# Designing a minibinder for a DUF5082 protein

The target is a DUF5082 domain-containing protein from Eubacteriales, possibly a single domain of it: MRKIASRKYRWDLEALRSGKNRLIEEKNNLEENKGVVENLRAEIEENWQSVSSEIYLEELEVDIKDLNFIIKAADELGTLLEKVISQEYGECESKITSKLNSLASSISVL

The starting binder has 78 residues: NKSEKKRKIEFLDYLFEKMMNNFDHIIELVEEYLEESKSRDGDDDDPFEEFKKFERSFSKFRRRYRRRQRRRRKFIDE

Here is the predicted structure of the unmutated complex.
């Protein structure tokens, strides 16, 4: 038996569960803070109608669009990670695939 | 009522920085999972290459945001 192979399989289950919980937490924080940003933008637009406020809101809209793009890219990266682990660690594939499917569903639904 | 607007803008800046930290944590997580599996493949559709593309995109986003933030702070103070 190879020490390296044994070590790799031992990591998969614990690392996946810990990573899933942390990823869900980071995603929840991102979505919550993005919602607050969107609410604050609406408040500024509603309560201040100066030229300086219009310029600020235009740039803030660019920042929000950039943020949405990066959030989408992060979601796609999570899906890619699930695929990589499923393809490269065959012996634990069914268990890892089951946990990865649960993680992917949590990201998609939230 | 410029003081209230300034406080909301400062809180917006804080929220973007918090979200930047969230992205840094996501990068650390994905990096841990990819570290064990790859040597460089080069040109193929490689998960490591897609991760590096994401890192570059996030780095560009952070730089653009902070440059805009500094310019906006000057306008708000005036």
């Amino acid at each position: 038996m190879r020490k390296i192979a044994s070590r790799k399989y031992r990591w998969d289950l614990e690392a996946l569960r810990s990573g899933k919980n942390r990823l869900i937490e980071e995603k929840n924080n991102l979505e919550e803070n993005k919602g607050v940003v969107e609410n604050l933008r609406a408040e500024i637009e509603e309560n201040w109608q100066s030229v300086s406020s219009e310029i600020y809101l235009e740039e803030l809209e660019v920042d929000i669009k950039d943020l949405n793009f990066i959030i989408k890219a992060a979601d796609e990266l999570g899906t890619l990670l699930e695929k990589v682990i499923s393809q490269e660690y065959g012996e634990c594939e069914s268990k890892i695939t089951s946990k990865l499917n649960s993680l992917a569903s949590s990201i998609s639904v939230l | 009522n410029k003081s209230e607007k300034k406080r909301k803008i400062e809180f917006l800046d804080y929220l973007f920085e918090k979200m930047m930290n969230n992205f840094d944590h996501i990068i650390e997580l994905v990096e841990e999972y990819l570290e064990e599996s790859k040597s460089r493949d080069g040109d193929d559709d490689d998960p490591f290459e897609e991760f590096k593309k994401f890192e570059r995109s996030f780095s560009k986003f952070r730089r653009r945001y902070r440059r805009r933030q500094r310019r906006r702070r000057k306008f708000i103070d005036e």

The site is a long, mostly helical surface. Binder helix 1 runs past target W48, L40, V37, L30 and L23, while helix 2 covers target L80, L77 and I70 and reaches the acidic D66, D63 and E59. All structures here are computed, and each outcome is inferred from a model's rating of the interface, not from measurement.

Substitutions are always in the binder. Each variant is built on and compared with the current lead, initially the starting design.

## Variant 1

What does K18H/F54L do to the starting design?

Result: The variant ranks lower and is set aside. In helix 2, F54 lies against target I70, A73, A74 and L77, whereas the smaller leucine reaches only the two alanines. Position 18 just grazes target N33 either way, so reduced hydrophobic coverage at 54 is the likelier cause.

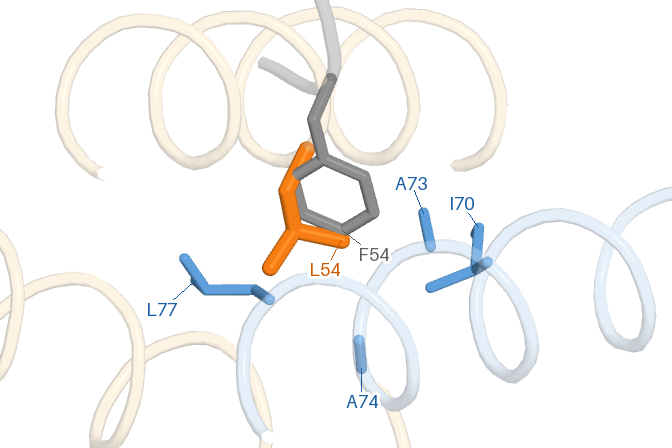
F54L beside target I70, A73, A74 and L77, with the old side chain gray, the new one orange and target residues blue. Throughout, dashed lines are the polar contacts of just the one model drawn; some don't hold up in repeat predictions, and the text doesn't count them.

## Variant 2

How does R40W/P47I/R72W compare?

Result: It is expected to be a stronger binder and becomes the current lead. I47 adds target L81 to proline's contact with L80. W72 trades salt bridges to target E59 and D63 for packing against S52, I55 and Y56 and a hydrogen bond to E59. W40 only brushes target Y9, where arginine had no lasting partner. More buried nonpolar surface may help, but the pose also shifts, and no single substitution can be credited.

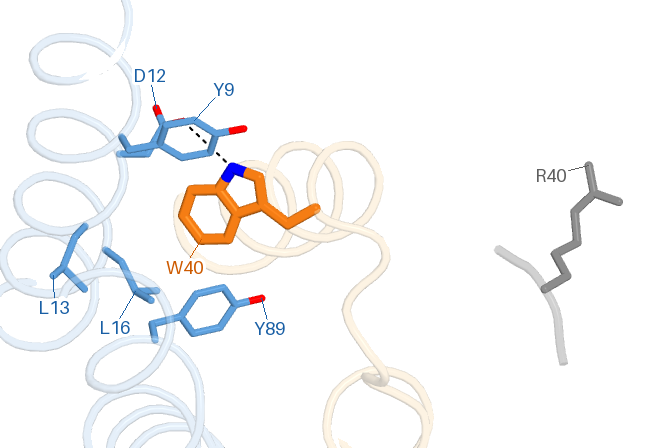
R40W near target Y9, D12 and L16, with the old binder overlaid on the new pose.

## Variant 3

What follows from E50D/F75L in helix 2?

Result: The calculation strongly disfavors it. E50 rests along target E76, L77 and L80. The shorter aspartate keeps the leucines but sets its negative charge near E76, which could be repulsive. L75 also loses phenylalanine's contact with target S52.

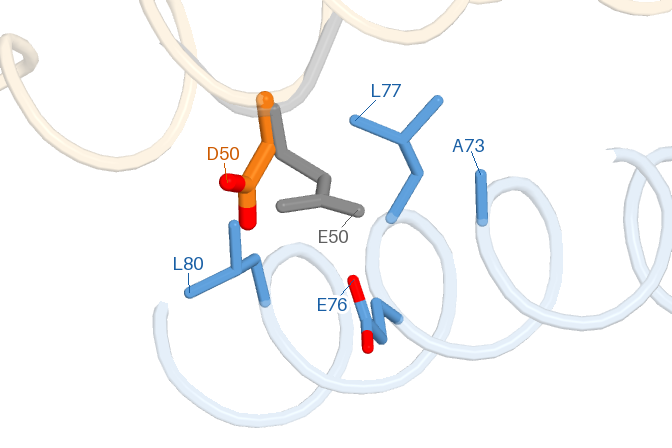
E50D with target E76, L77 and L80.

## Variant 4

How does helix 1 respond to F23R/L29E?

Result: By the model, this variant is much less likely to bind. F23 sits against target L30, L67 and I70, a nonpolar patch where arginine finds no stable partner. E29 forms a salt bridge with target R22 but gives up leucine's contacts with G19 and L23. The ion pair apparently cannot repay the lost packing.

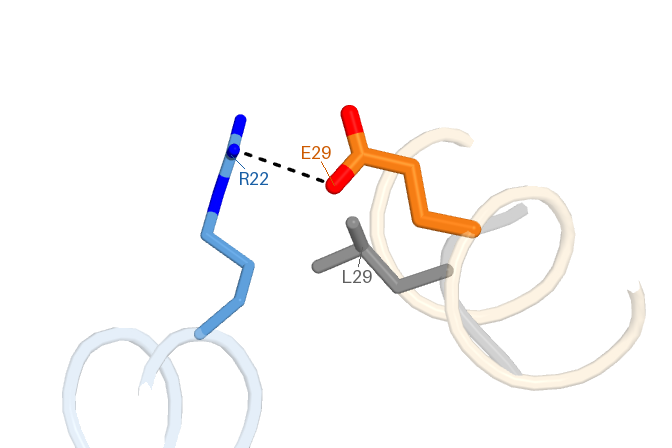
L29E and target R22, with the old binder overlaid on the new pose.

## Variant 5

What about the aromatic pair L29F/R71Y?

Result: It is predicted to be neutral, so the current lead stays. F29 keeps target G19 and L23 and exchanges R22 for K20 and L81. Y71 loses arginine's salt bridge to target E59. Either both changes matter little or they cancel.

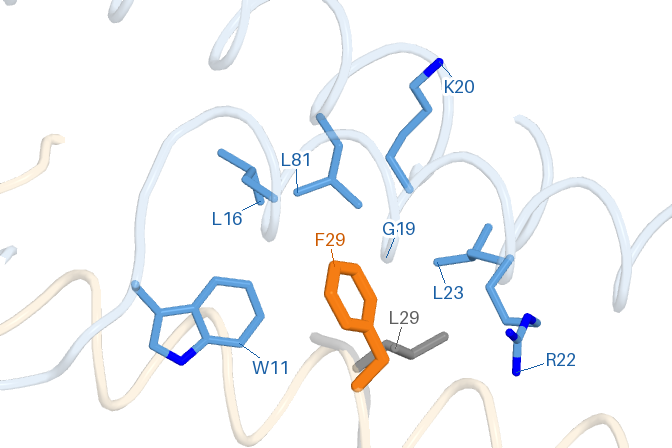
L29F among target G19, K20, R22, L23 and L81.

## Variant 6

Where does K5W/F23Y/W72Q rank?

Result: It ranks far lower. W5 adds target I44 to lysine's contact with W48, but the other two positions lose ground. Y23 holds only target I70, perhaps because its hydroxyl is poorly suited to the leucines L30 and L67. Q72 retains only target Y56 of tryptophan's four partners.

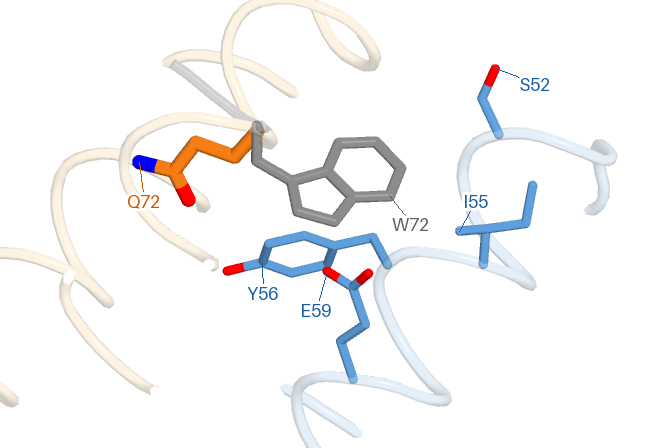
W72Q with target S52, I55, Y56 and E59.

## Variant 7

What is the effect of W40D/F61L/R68S?

Result: The ranking is essentially unchanged. L61 touches the same target residues as phenylalanine (D63, D66, L67 and I70), suggesting that a ring is optional here. S68 hydrogen-bonds to target E59, while arginine's salt bridge to D63 disappears. D40 forfeits only a glancing contact with target Y9.

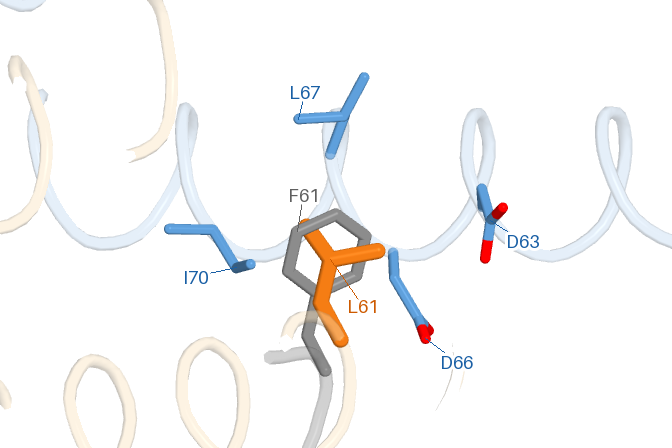
F61L against target D63, D66, L67 and I70.

## Variant 8

How does K5N/F61Y fare?

Result: It is predicted to be strongly deleterious. N5 still meets target W48. Y61 keeps target D63, D66 and I70 but loses L67, which both phenylalanine and leucine reach. A hydroxyl may be costly at this nonpolar contact, although K5N could contribute.

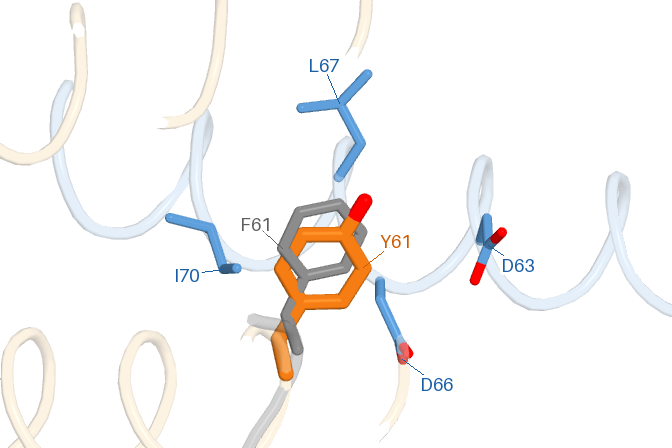
F61Y beside target D63, D66, L67 and I70.

## Variant 9

What happens with the neighboring substitutions F11V/L12S?

Result: The calculation has no clear preference. V11 preserves the contact with target L40. S12 replaces leucine's packing against target V37, L40 and Y56 with a hydrogen bond to Y56, and binder K8 now touches L40. This stretch of helix 1 seems to accept smaller residues.

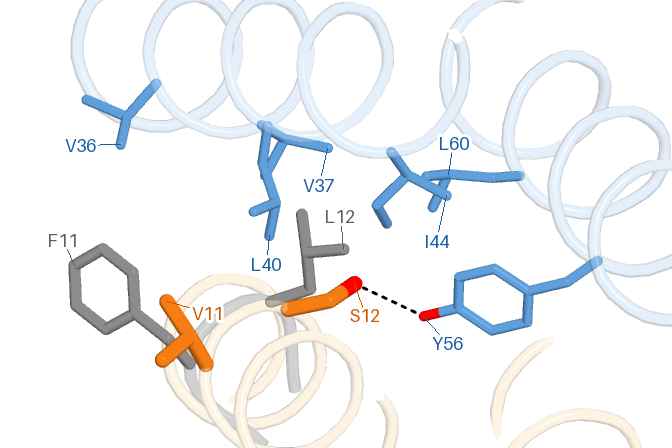
L12S and F11V near target V37, L40 and Y56.

## Variant 10

How does the model judge L15M/E50D/F61Q?

Result: It is expected to be a much weaker binder. M15 adds target N33 to V36 and V37, but the pose shifts and D50 has no stable partner. Q61 hydrogen-bonds to the backbone of target D63 while leaving L67 and I70. Weakened packing along helix 2 is a plausible explanation.

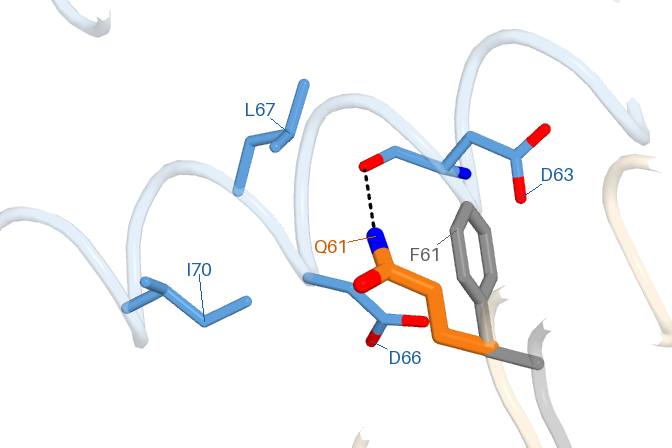
F61Q with target D63, D66, L67 and I70, the old binder overlaid on the new pose.

## Variant 11

What comes of L12V/F75W?

Result: The pair ranks level with the current lead. V12 keeps target L40 but no longer reaches V37 or Y56. W75 stays against target S52 and adds a hydrogen bond to it. Again, a smaller residue at 12 carries no evident cost.

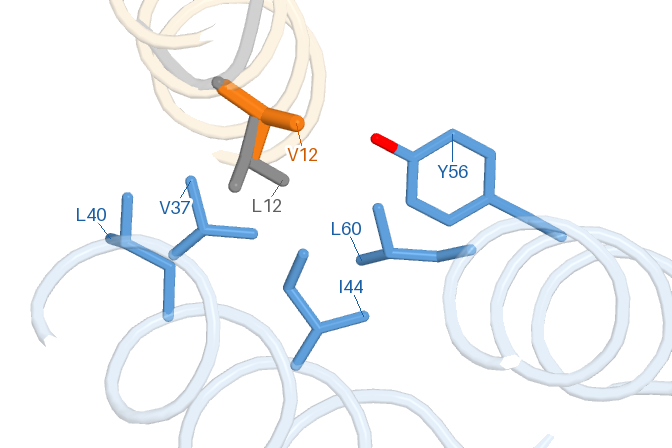
L12V near target V37, L40 and Y56.

## Variant 12

How does E36H/W40D/S57K perform?

Result: It is disfavored by the calculation. H36 turns a faint contact with target W11 into a firmer one, and D40 lacks a partner, as in neutral variant 7. S57 fits against target F69 and I70, which lysine only skims. A long, charged side chain may fit poorly there, though its effect is not isolated.

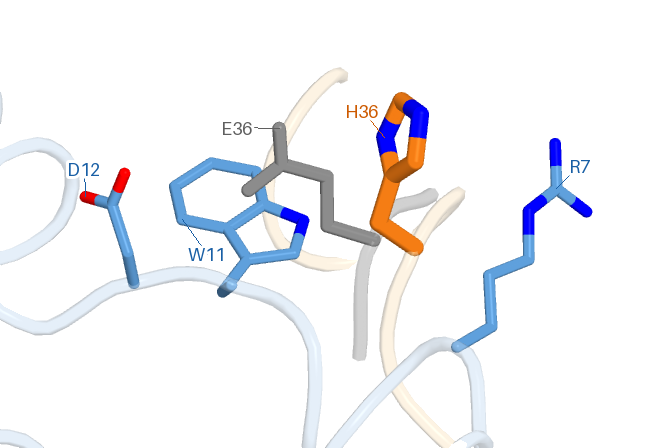
E36H with target R7, W11 and D12.

## Variant 13

What does E36M/F51Y bring?

Result: The predicted effect is neutral. M36 settles against target D12 and L16, where glutamate only grazed W11 and D12. Y51 loosens phenylalanine's contact with target L77, which binder V30 now touches. These small gains and losses may balance.

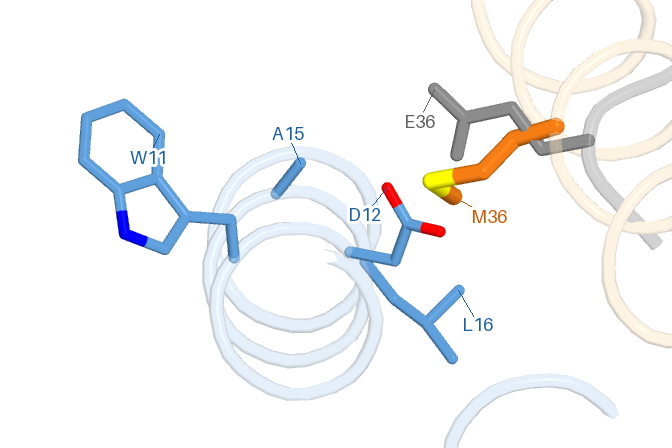
E36M near target W11, D12 and L16.

## Variant 14

Where does L12F/D46A/F75I stand?

Result: It is about as likely to bind as the current lead, by the model. F12 adds target I44 and L60 to leucine's partners, and A46 still touches target L80. I75 loses target S52 without an overall penalty, which points toward E50D as the problem in variant 3.

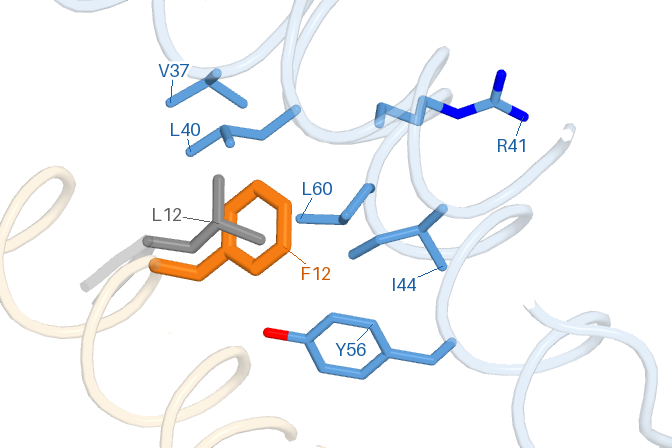
L12F among target V37, L40, I44, Y56 and L60.

## Variant 15

What is the outcome of F11I/M19Q?

Result: The pair is predicted to be deleterious. I11 keeps target L40, as valine did. Q19 hydrogen-bonds to target N33 and the backbone of L30 but loses K34, and binder F61 slips off target L67. Putting an amide in methionine's place between target L30 and L67 may cost more than those bonds return.

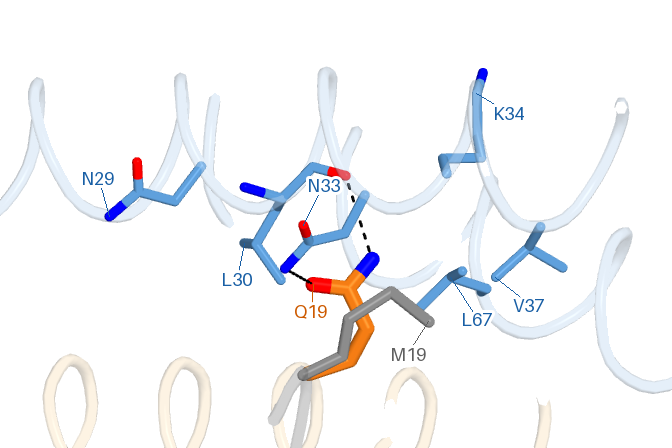
M19Q with target L30, N33, K34 and L67.

## Variant 16

How does K8G/I47A affect the design?

Result: It ranks far below the current lead. G8 loses the salt bridge to target E43, and glycine also tends to destabilize helices. A47 no longer holds target L80 or L81, and binder E50 and F54 both lose target L77. Either substitution could be responsible.

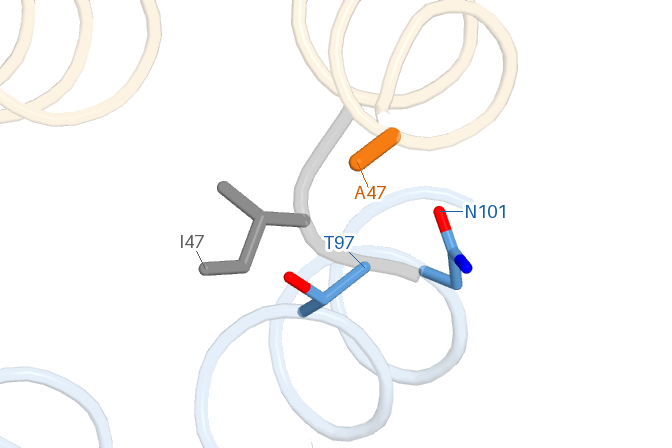
I47A with target T97 and N101, the old binder overlaid on the new pose.

## Variant 17

What does the calculation make of N22K/Y33W?

Result: It is neither favored nor disfavored. K22 swaps a hydrogen bond to target E26 for a salt bridge. W33 keeps target L16 and L81, adds G19, V84 and I85, and hydrogen-bonds to the L16 backbone. The contacts do not explain why this wider footprint brings no gain.

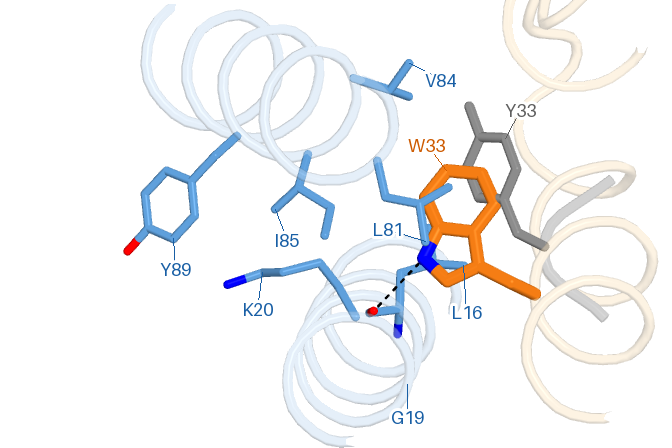
W33, from Y33W, among target L16, G19, L81, V84 and I85.

## Variant 18

How does F23W/E50D/F54Y rank?

Result: It is expected to be a far weaker binder. W23 moves off target L30 and L67 to lie against I70 and A73, and D50 again has no stable partner. Y54 hydrogen-bonds to target E76 but leaves I70, A74 and L77. All three give up nonpolar contacts, so the cause may be shared.

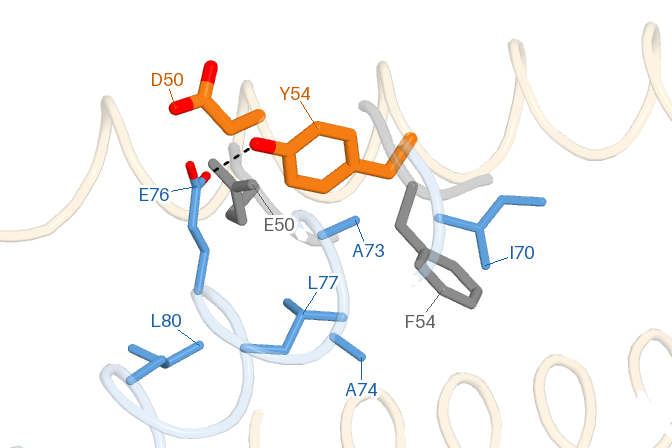
F54Y and E50D near target I70, A73, A74, E76, L77 and L80.

## Variant 19

What results from L15I/F23L?

Result: The pair is predicted to be beneficial and becomes the current lead. I15 keeps target V36 and trades V37 for N33, to which binder N22 now hydrogen-bonds. Binder L23 drops target L67 and I70 but retains L30, the contact that arginine, tyrosine and tryptophan all lost. A compact nonpolar residue may seat helix 1 better, though neither substitution is tested alone.

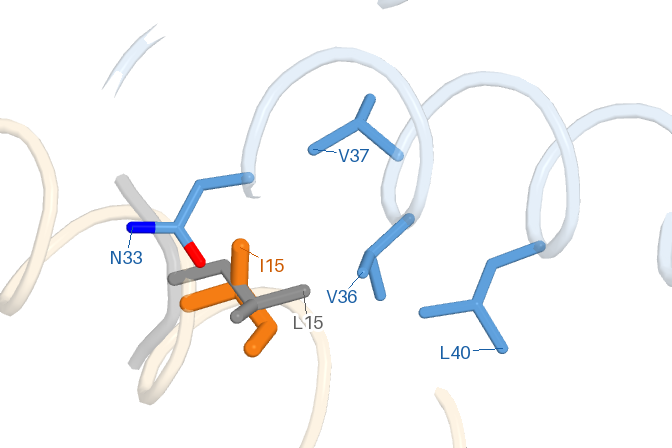
L15I with target N33, V36, V37 and L40.

## The final design

The best design, variant 19, carries L15I/F23L/R40W/P47I/R72W. It ranks above the start, and the model is confident in its interface.

Its sequence is: NKSEKKRKIEFLDYIFEKMMNNLDHIIELVEEYLEESKSWDGDDDDIFEEFKKFERSFSKFRRRYRRRQRRWRKFIDE

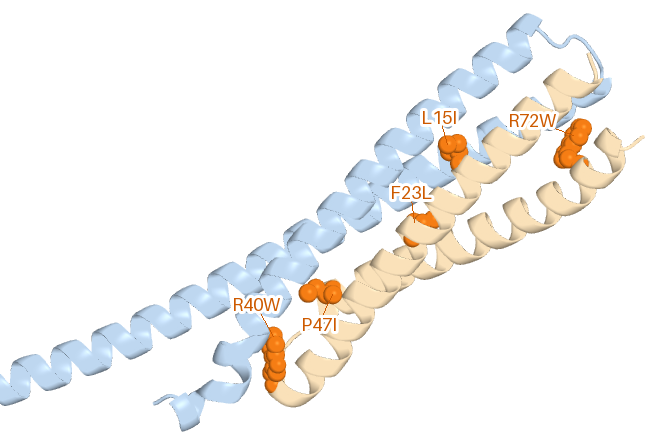
The final complex, with the target pale blue, the binder pale orange and side chains that differ from the start as orange spheres.

## What this target wants

The predictions favor nonpolar side chains along the target's L30, L67, I70, L77 and L80. Since every variant combines substitutions, the preferences at individual positions remain inferences.

On binder helix 1, they favor methionine at 19 and leucine at 23, paired with isoleucine at 15, and a hydrophobic residue at 29. On helix 2, they favor isoleucine at 47, glutamate at 50, phenylalanine at 54, serine at 57, phenylalanine or leucine at 61, and tryptophan at 72. K8 is worth keeping opposite target E43. Binder positions 11, 12, 40 and 75 appear more permissive.

The calculations argue against arginine, tyrosine or tryptophan at 23, and against polar groups at 19, 54 and 61. E50D appears only in variants that rank far lower, and K8G/I47A is also best avoided. New hydrogen bonds and salt bridges generally do not make up for lost packing at the center of this interface.